# Designing a nanobody against a bacterial RiboL-PSP-HEPN domain protein

The nanobody covers a largely helical surface of a bacterial RiboL-PSP-HEPN domain-containing protein, where aromatic and aliphatic side chains lie beside polar loops.

Target: MKKDYSERSDLEKIKSNWNKVNGLYERKEWSTVILRASTSVELSANLVIRNELQNNKNNDSDFVSHLLIWANGIRGKFDKLLIPIFKGSDFEKELKKLNTKAQNINQERNSIAHSGQFKEKSTAEKIIKESQLIIETLIKQYHKDFELKKILEK

Starting nanobody: QVQLVESGGGSVQPGGSLRLSCVVSGYTFSNLYIGWFRQVPGKGLEWVSGIFPEEGSTYYADSVKGRFTISQDNAKNTVYLQMNSLKPEDTAMYYCAAADLRGSLRDLFQYWGKGTQVTVSS

Computed backbone of the complex, before any changes:
């Protein structure tokens, strides 16, 4: 039997992954920073989608899980699930603004996975900033005091 | 107007087979997600299986994987659920439901059939 959905467990995974992003950044592993940050963004999207479809709409958990497989990746999660879930709400406008950043994160992640492209510090820093904005905006829908550890140097 | 009509329910012994049908009218069949759900009295709806007709992709709940097969006949705007190796715990009212997942997900399943009863008992 699959475990029931637990928001707390996913919040812990998001924070744990973000701590690993911090460590990778300190070690100057720019491409791996991008991969790990993109995972954190996708986990945050999953959390919002499960809260909205399972908790607020009472959909079966297995049904929601298969939608998450169908809407694969950050791009899929935003285009096929998040934006349609909030259509007509004030949050839809915010999601569309975030979607541009989400697509950039997705593209940078894919270029690493597909072509083995090495990434530079400036790209990793941009992805950290965009990822943090997306994660905090999404999670604050449910946890107004949620904040991620700041990673970037001054 | 979207309408869904289920058929094919009935009573069988454990280990038996049934095939459910869901006929869809009033909408472009290929644009819909079609799902089978079931409900035991006193419990909530349980998702069983689903199909995206345009993509042809199929999905199953763990409880029915390997025993149930969802399929489609686009010429008849019909989705089938072949149920093999039936168990007493499969006893439920079975519903088909449709959603246009390309639109708003605020009202995910607006179109439901009336259901067809499946009873698995000795």
């Amino acid at each position: 039997m699959k475990k029931d959905y637990s928001e707390r467990s996913d919040l812990e995974k998001i924070k744990s992954n973000w701590n690993k992003v911090n460590g990778l950044y300190e070690r100057k592993e720019w491409s791996t920073v991008i991969l790990r940050a993109s995972t954190s963004v996708e986990l945050s999207a999953n959390l919002v989608i499960r809260n909205e479809l399972q908790n607020n709409k009472n959909n079966d958990s297995d049904f929601v899980s298969h939608l998450l497989i169908w809407a694969n990746g950050i791009r899929g999660k935003f285009d096929k699930l998040l934006i349609p879930i909030f259509k007509g709400s004030d949050f839809e406008k915010e999601l569309k603004k975030l979607n541009t950043k989400a697509q950039n994160i997705n593209q940078e992640r894919n270029s690493i996975a597909h072509s083995g492209q090495f990434k530079e510090k400036s790209t990793a820093e941009k992805i950290i900033k965009e990822s943090q904005l997306i994660i905090e905006t999404l999670i604050k829908q449910y946890h107004k005091d949620f904040e991620l550890k700041k990673i970037l140097e001054k | 107007q979207v309408q869904l009509v289920e058929s094919g329910g009935g009573s069988v012994q454990p280990g038996g087979s049934l095939r459910l049908s869901c006929v869809v009218s009033g909408y472009t069949f290929s644009n819909l997600y079609i799902g089978w759900f079931r409900q035991v009295p006193g419990k909530g709806l349980e998702w069983v299986s689903g199909i995206f007709p345009e993509e042809g992709s199929t999905y199953y709940a763990d409880s029915v994987k390997g025993r149930f097969t969802i399929s489609q006949d686009n010429a008849k705007n019909t989705v089938y659920l072949q149920m093999n190796s039936l168990k007493p715990e499969d006893t439920a009212m079975y519903y088909c439901a449709a959603a246009d997942l390309r639109g708003s997900l605020r009202d995910l399943f607006q179109y439901w059939g009336k259901g067809t009863q499946v009873t698995v008992s000795s």

The target's F63, H66 and W70 form one helical patch, with L81, P84 and I85 forming another. Numbering is sequential along each chain, not by an antibody scheme. All structures and binding outcomes here are computed, not measured. Each mutant is made from the best design so far and compared with it.

## Y59N + S104D + L105V + F109Y

The binder's Y59 (CDR2) touches target H66. In CDR3, S104 meets target K87, F109 meets F63, and L105 covers L81, P84 and I85, with a backbone hydrogen bond to P84. True or false: this mutant is predicted to outperform the starting design.

Result: False, it falls far short, with no reliable pose. Shorter valine may cover the hydrophobic patch poorly, but no mutation is isolated.

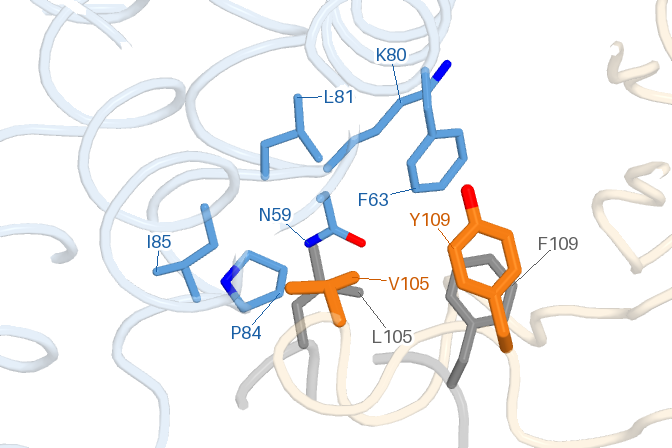
L105V and F109Y near target F63, L81, P84 and I85, with old side chains gray, new ones orange and target residues blue. These views use one predicted model apiece and draw its polar contacts as dashes; the text goes by what most predictions agree on, which may be fewer bonds.

## Y33F + F52W + S104R + R106N

Binder Y33 (CDR1) contacts target F63 and hydrogen-bonds to H66, while F52 (CDR2) touches W70. Binder S104 meets target K87, and R106 (CDR3) hydrogen-bonds to K57 and K87. Do these mutations improve, impair or maintain predicted binding?

Result: They likely impair it greatly, and no dependable pose emerges. Losing tyrosine's hydroxyl or placing arginine beside a lysine could contribute.

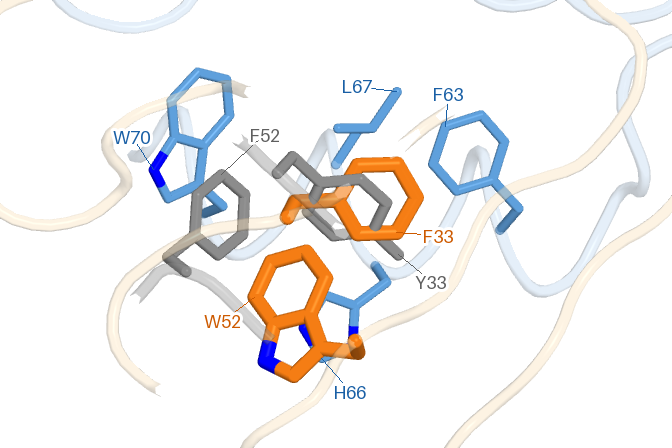
Y33F and F52W near target F63, H66, L67 and W70.

## Y33T + E55H + G103P + L108N

Binder Y33 rests on target F63 and H66, and E55 (CDR2) hydrogen-bonds to W70. In CDR3, G103 grazes target P84 and L108 touches F63. Would this mutant be predicted to bind better or worse?

Result: Far worse, with its placement uncertain. Reduced hydrophobic contact and a proline-stiffened loop are both possible causes.

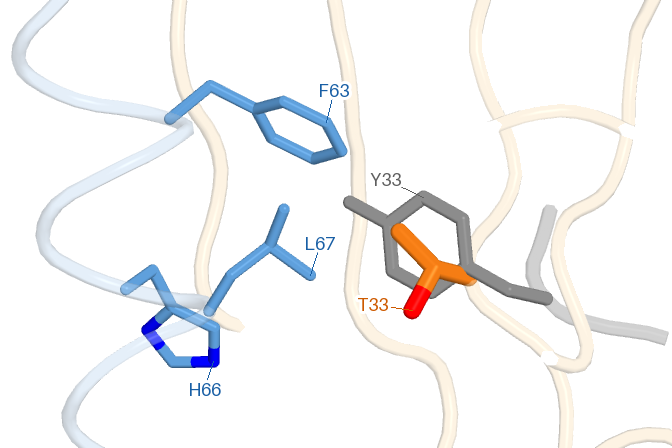
Y33T near target F63, H66 and L67.

## L108Q

Binder L108 lies against target F63. True or false: glutamine here is expected to outperform leucine.

Result: False, it underperforms. Q108 still touches target F63 and hydrogen-bonds to N59 and D60, but the binder's framework W47 loses D60 and F63. The polar gains apparently fail to repay the lost packing.

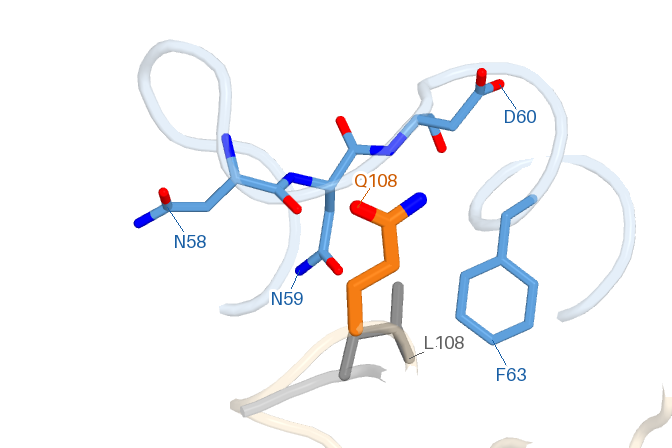
L108Q near target N58, N59, D60 and F63, with the old binder overlaid on the new pose.

## L101I + F109W

In the binder's CDR3, L101 touches target W70 and F109 touches F63. Does this pair improve, impair or maintain modelled binding?

Result: It likely impairs it. Both contacts persist and W109 hydrogen-bonds to target N59. However, binder Y33 loses its hydrogen bond to H66, and the negatively charged D62 residues of both chains draw close. Either could explain the decline.

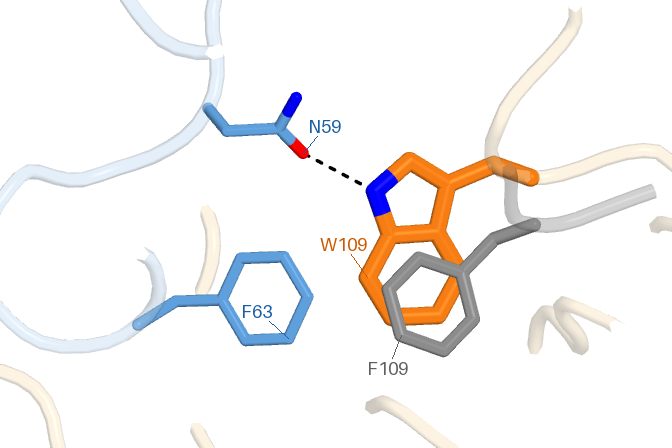
F109W near target N59 and F63.

## Y59Q

Binder Y59 leans on target H66. Would glutamine make predicted binding better or worse?

Result: Better, and this becomes the best design so far. Q59 contacts target D62 and H66, while binder S57 gains hydrogen bonds to H66. The slimmer side chain may let CDR2 settle against the histidine, outweighing the loss of E55's bond to target W70.

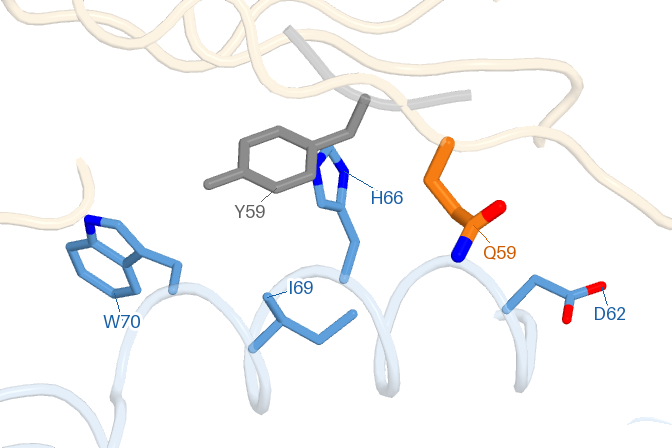
Y59Q near target D62, H66, I69 and W70.

## L101Y

Binder L101 sits against target W70. True or false: tyrosine here is predicted to outperform the Y59Q design.

Result: False, it does far worse. Y101 still touches W70, but the nanobody shifts. Binder E55 gains a salt bridge to target K80, while S57 loses its backbone bond to H66. The ring may be too bulky for the original seating.

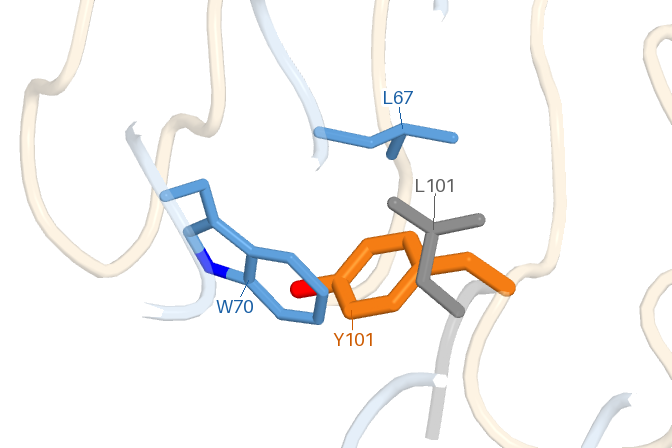
L101Y near target L67 and W70.

## E55Y + A99L

Binder E55 now only grazes target W70, and A99 (CDR3) makes no lasting contact. Does the pair improve, impair or maintain predicted binding?

Result: It likely improves it, and both mutations carry forward. Y55 packs against target W70, and L99 brushes F63 and L67. Binder F52 gains target L67, while L108 moves from F63 to L53. Fuller hydrophobic coverage plausibly helps.

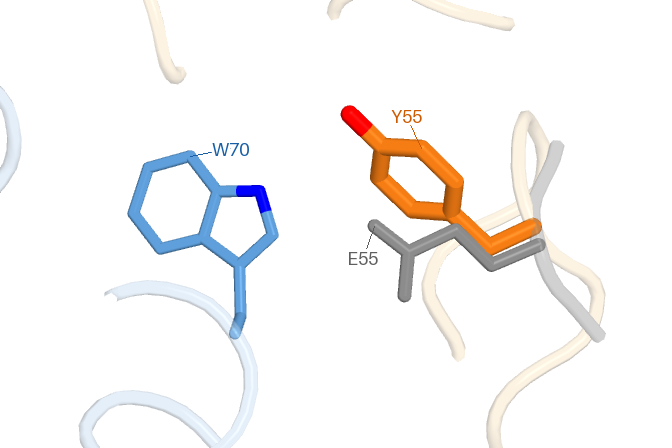
E55Y near target W70.

## Y33L + F52A

Binder Y33 contacts target F63 and hydrogen-bonds to H66, while F52 spans H66, L67 and W70. Would this mutant be expected to bind better or worse?

Result: Far worse, without a trustworthy pose. Removing both rings probably strips away central packing, and leucine cannot replace the hydrogen bond.

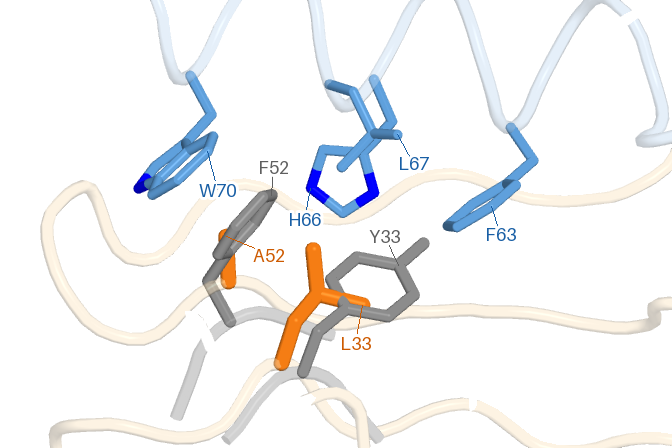
F52A and Y33L near target F63, H66, L67 and W70.

## F109W

Binder F109 rests on target F63. True or false: tryptophan here, on its own, is predicted to outperform the best design so far.

Result: False, it falls far behind. W109 keeps F63 and hydrogen-bonds to target N59, but binder Y33 and S57 lose their hydrogen bonds to H66. In this background, the larger ring seems to disturb the fit around the histidine.

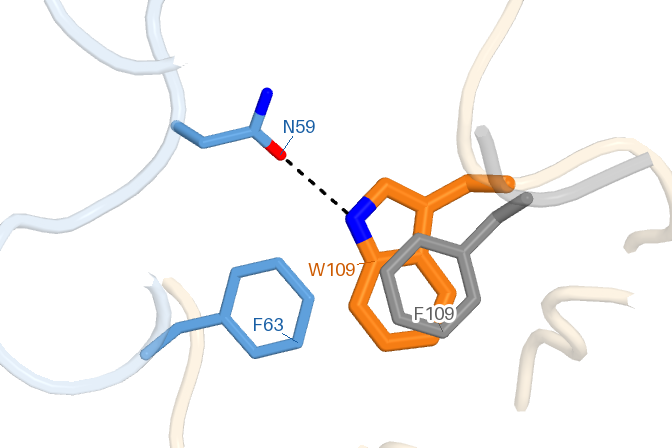
F109W near target N59 and F63.

## L101N + L108F

Binder L101 contacts target W70, and L108 contacts L53. Do these mutations improve, impair or maintain modelled binding?

Result: They likely impair it severely. The pose shifts, with N101 only skimming target W70 and K80, and F108 meeting F63. Binder Y55 loses W70, and L105 loses its backbone bond to target P84. Either mutation could be unseating the nanobody.

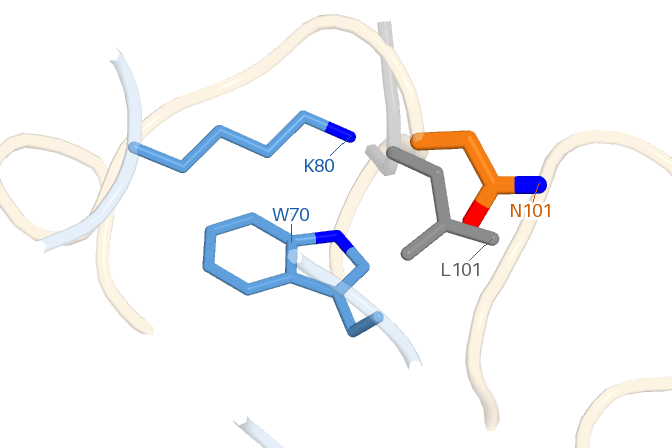
L101N near target W70 and K80, with the old binder overlaid on the new pose.

## L99A

Binder L99 lightly touches target F63 and L67. Would restoring alanine make predicted binding better or worse?

Result: Far worse. A99 makes no persistent contact, and binder L108 returns from target L53 to F63. Leucine matters more than its light contacts suggest, perhaps by filling space and shaping CDR3.

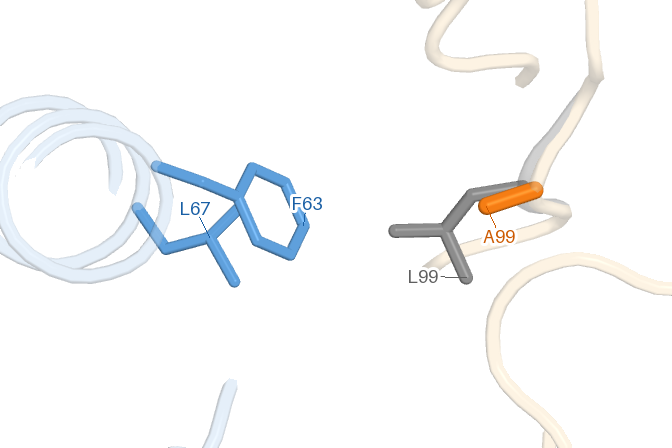
L99A near target F63 and L67.

## I51S + F52Q

In CDR2, binder I51 grazes target H66, while F52 covers H66, L67 and W70. True or false: this mutant is expected to outperform the best design so far.

Result: False, it does far worse and finds no reliable pose. Glutamine may suit this hydrophobic patch poorly, though serine could also weaken the loop's support.

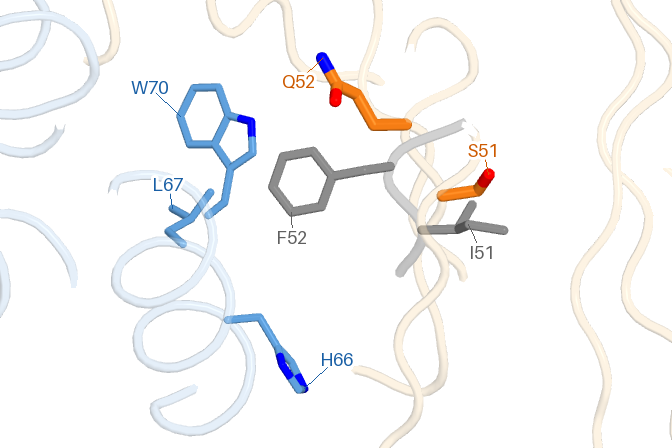
F52Q and I51S near target H66, L67 and W70.

## T58A

Binder T58 (CDR2) makes marginal contact with target H66. Does alanine improve, impair or maintain predicted binding?

Result: It likely maintains it, so the best design so far keeps threonine. A58 touches H66 just as lightly, suggesting this side chain contributes little.

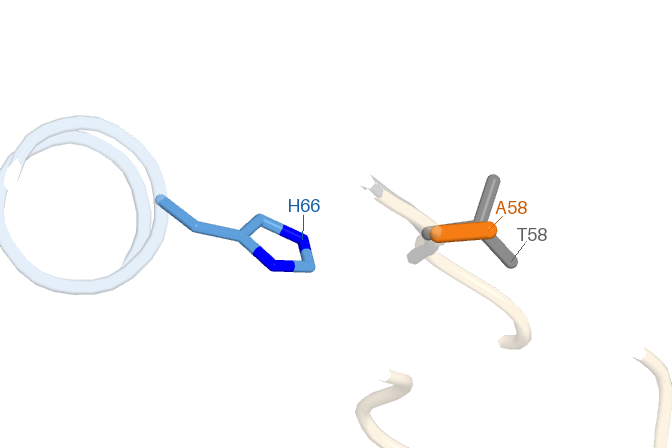
T58A near target H66.

## Y55D + T58A + L101I + F109W

Binder Y55 and L101 contact target W70, T58 grazes H66, and F109 contacts F63. Would this combination make modelled binding better or worse?

Result: Better, and all four mutations are kept. D55 has no steady target contact, A58 still grazes H66, and I101 holds W70. W109 touches target F63 and hydrogen-bonds to N59, this time with the bonds to H66 intact. Binder L99 now packs against target F63, and L108 against K57. Tryptophan's effect appears to depend on its background, but the contacts do not reveal which mutation makes the difference.

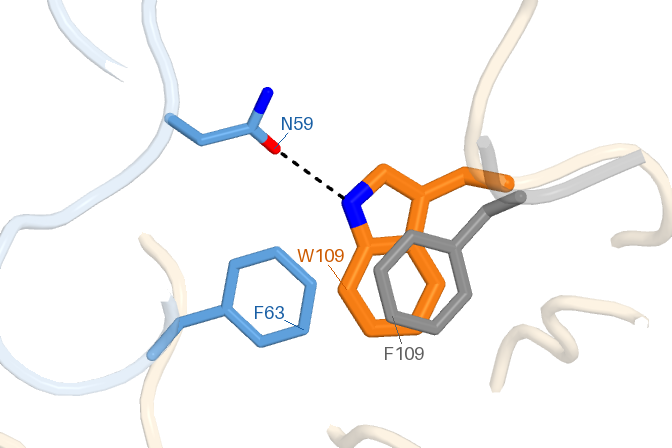
F109W near target N59 and F63.

## What this target wants from a binder

The best design overall carries E55D + T58A + Y59Q + A99L + L101I + F109W. Its interface is confidently modelled, and it is predicted to bind far better than the starting nanobody.

Final nanobody: QVQLVESGGGSVQPGGSLRLSCVVSGYTFSNLYIGWFRQVPGKGLEWVSGIFPEDGSAQYADSVKGRFTISQDNAKNTVYLQMNSLKPEDTAMYYCAALDIRGSLRDLWQYWGKGTQVTVSS

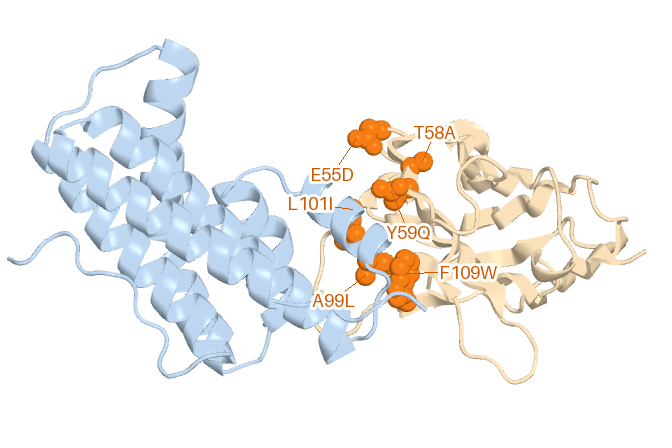
The final complex, with the target pale blue, the binder pale orange and side chains that differ from the start as orange spheres.

The predictions favor hydrophobic coverage of target F63, L67 and W70, combined with hydrogen bonds to H66. In the binder, that means aromatic Y33, W47 and F52, leucine at 99, and leucine or isoleucine at 101. Glutamine at 59 is favored, apparently helping S57 join Y33 in bonding to the histidine.

Binder L105 covers target L81, P84 and I85, while R106 hydrogen-bonds to K57 and K87. Neither is mutated alone, so their importance is inferred, as is that of Y33, W47 and F52. Binder position 58 tolerates alanine, and 55 need not contact the target.

The predictions disfavor alanine at binder position 99, tyrosine at 101 and glutamine at 108. Tryptophan at 109 appears acceptable only when the bonds to target H66 survive, so a new contact should be weighed against what it displaces.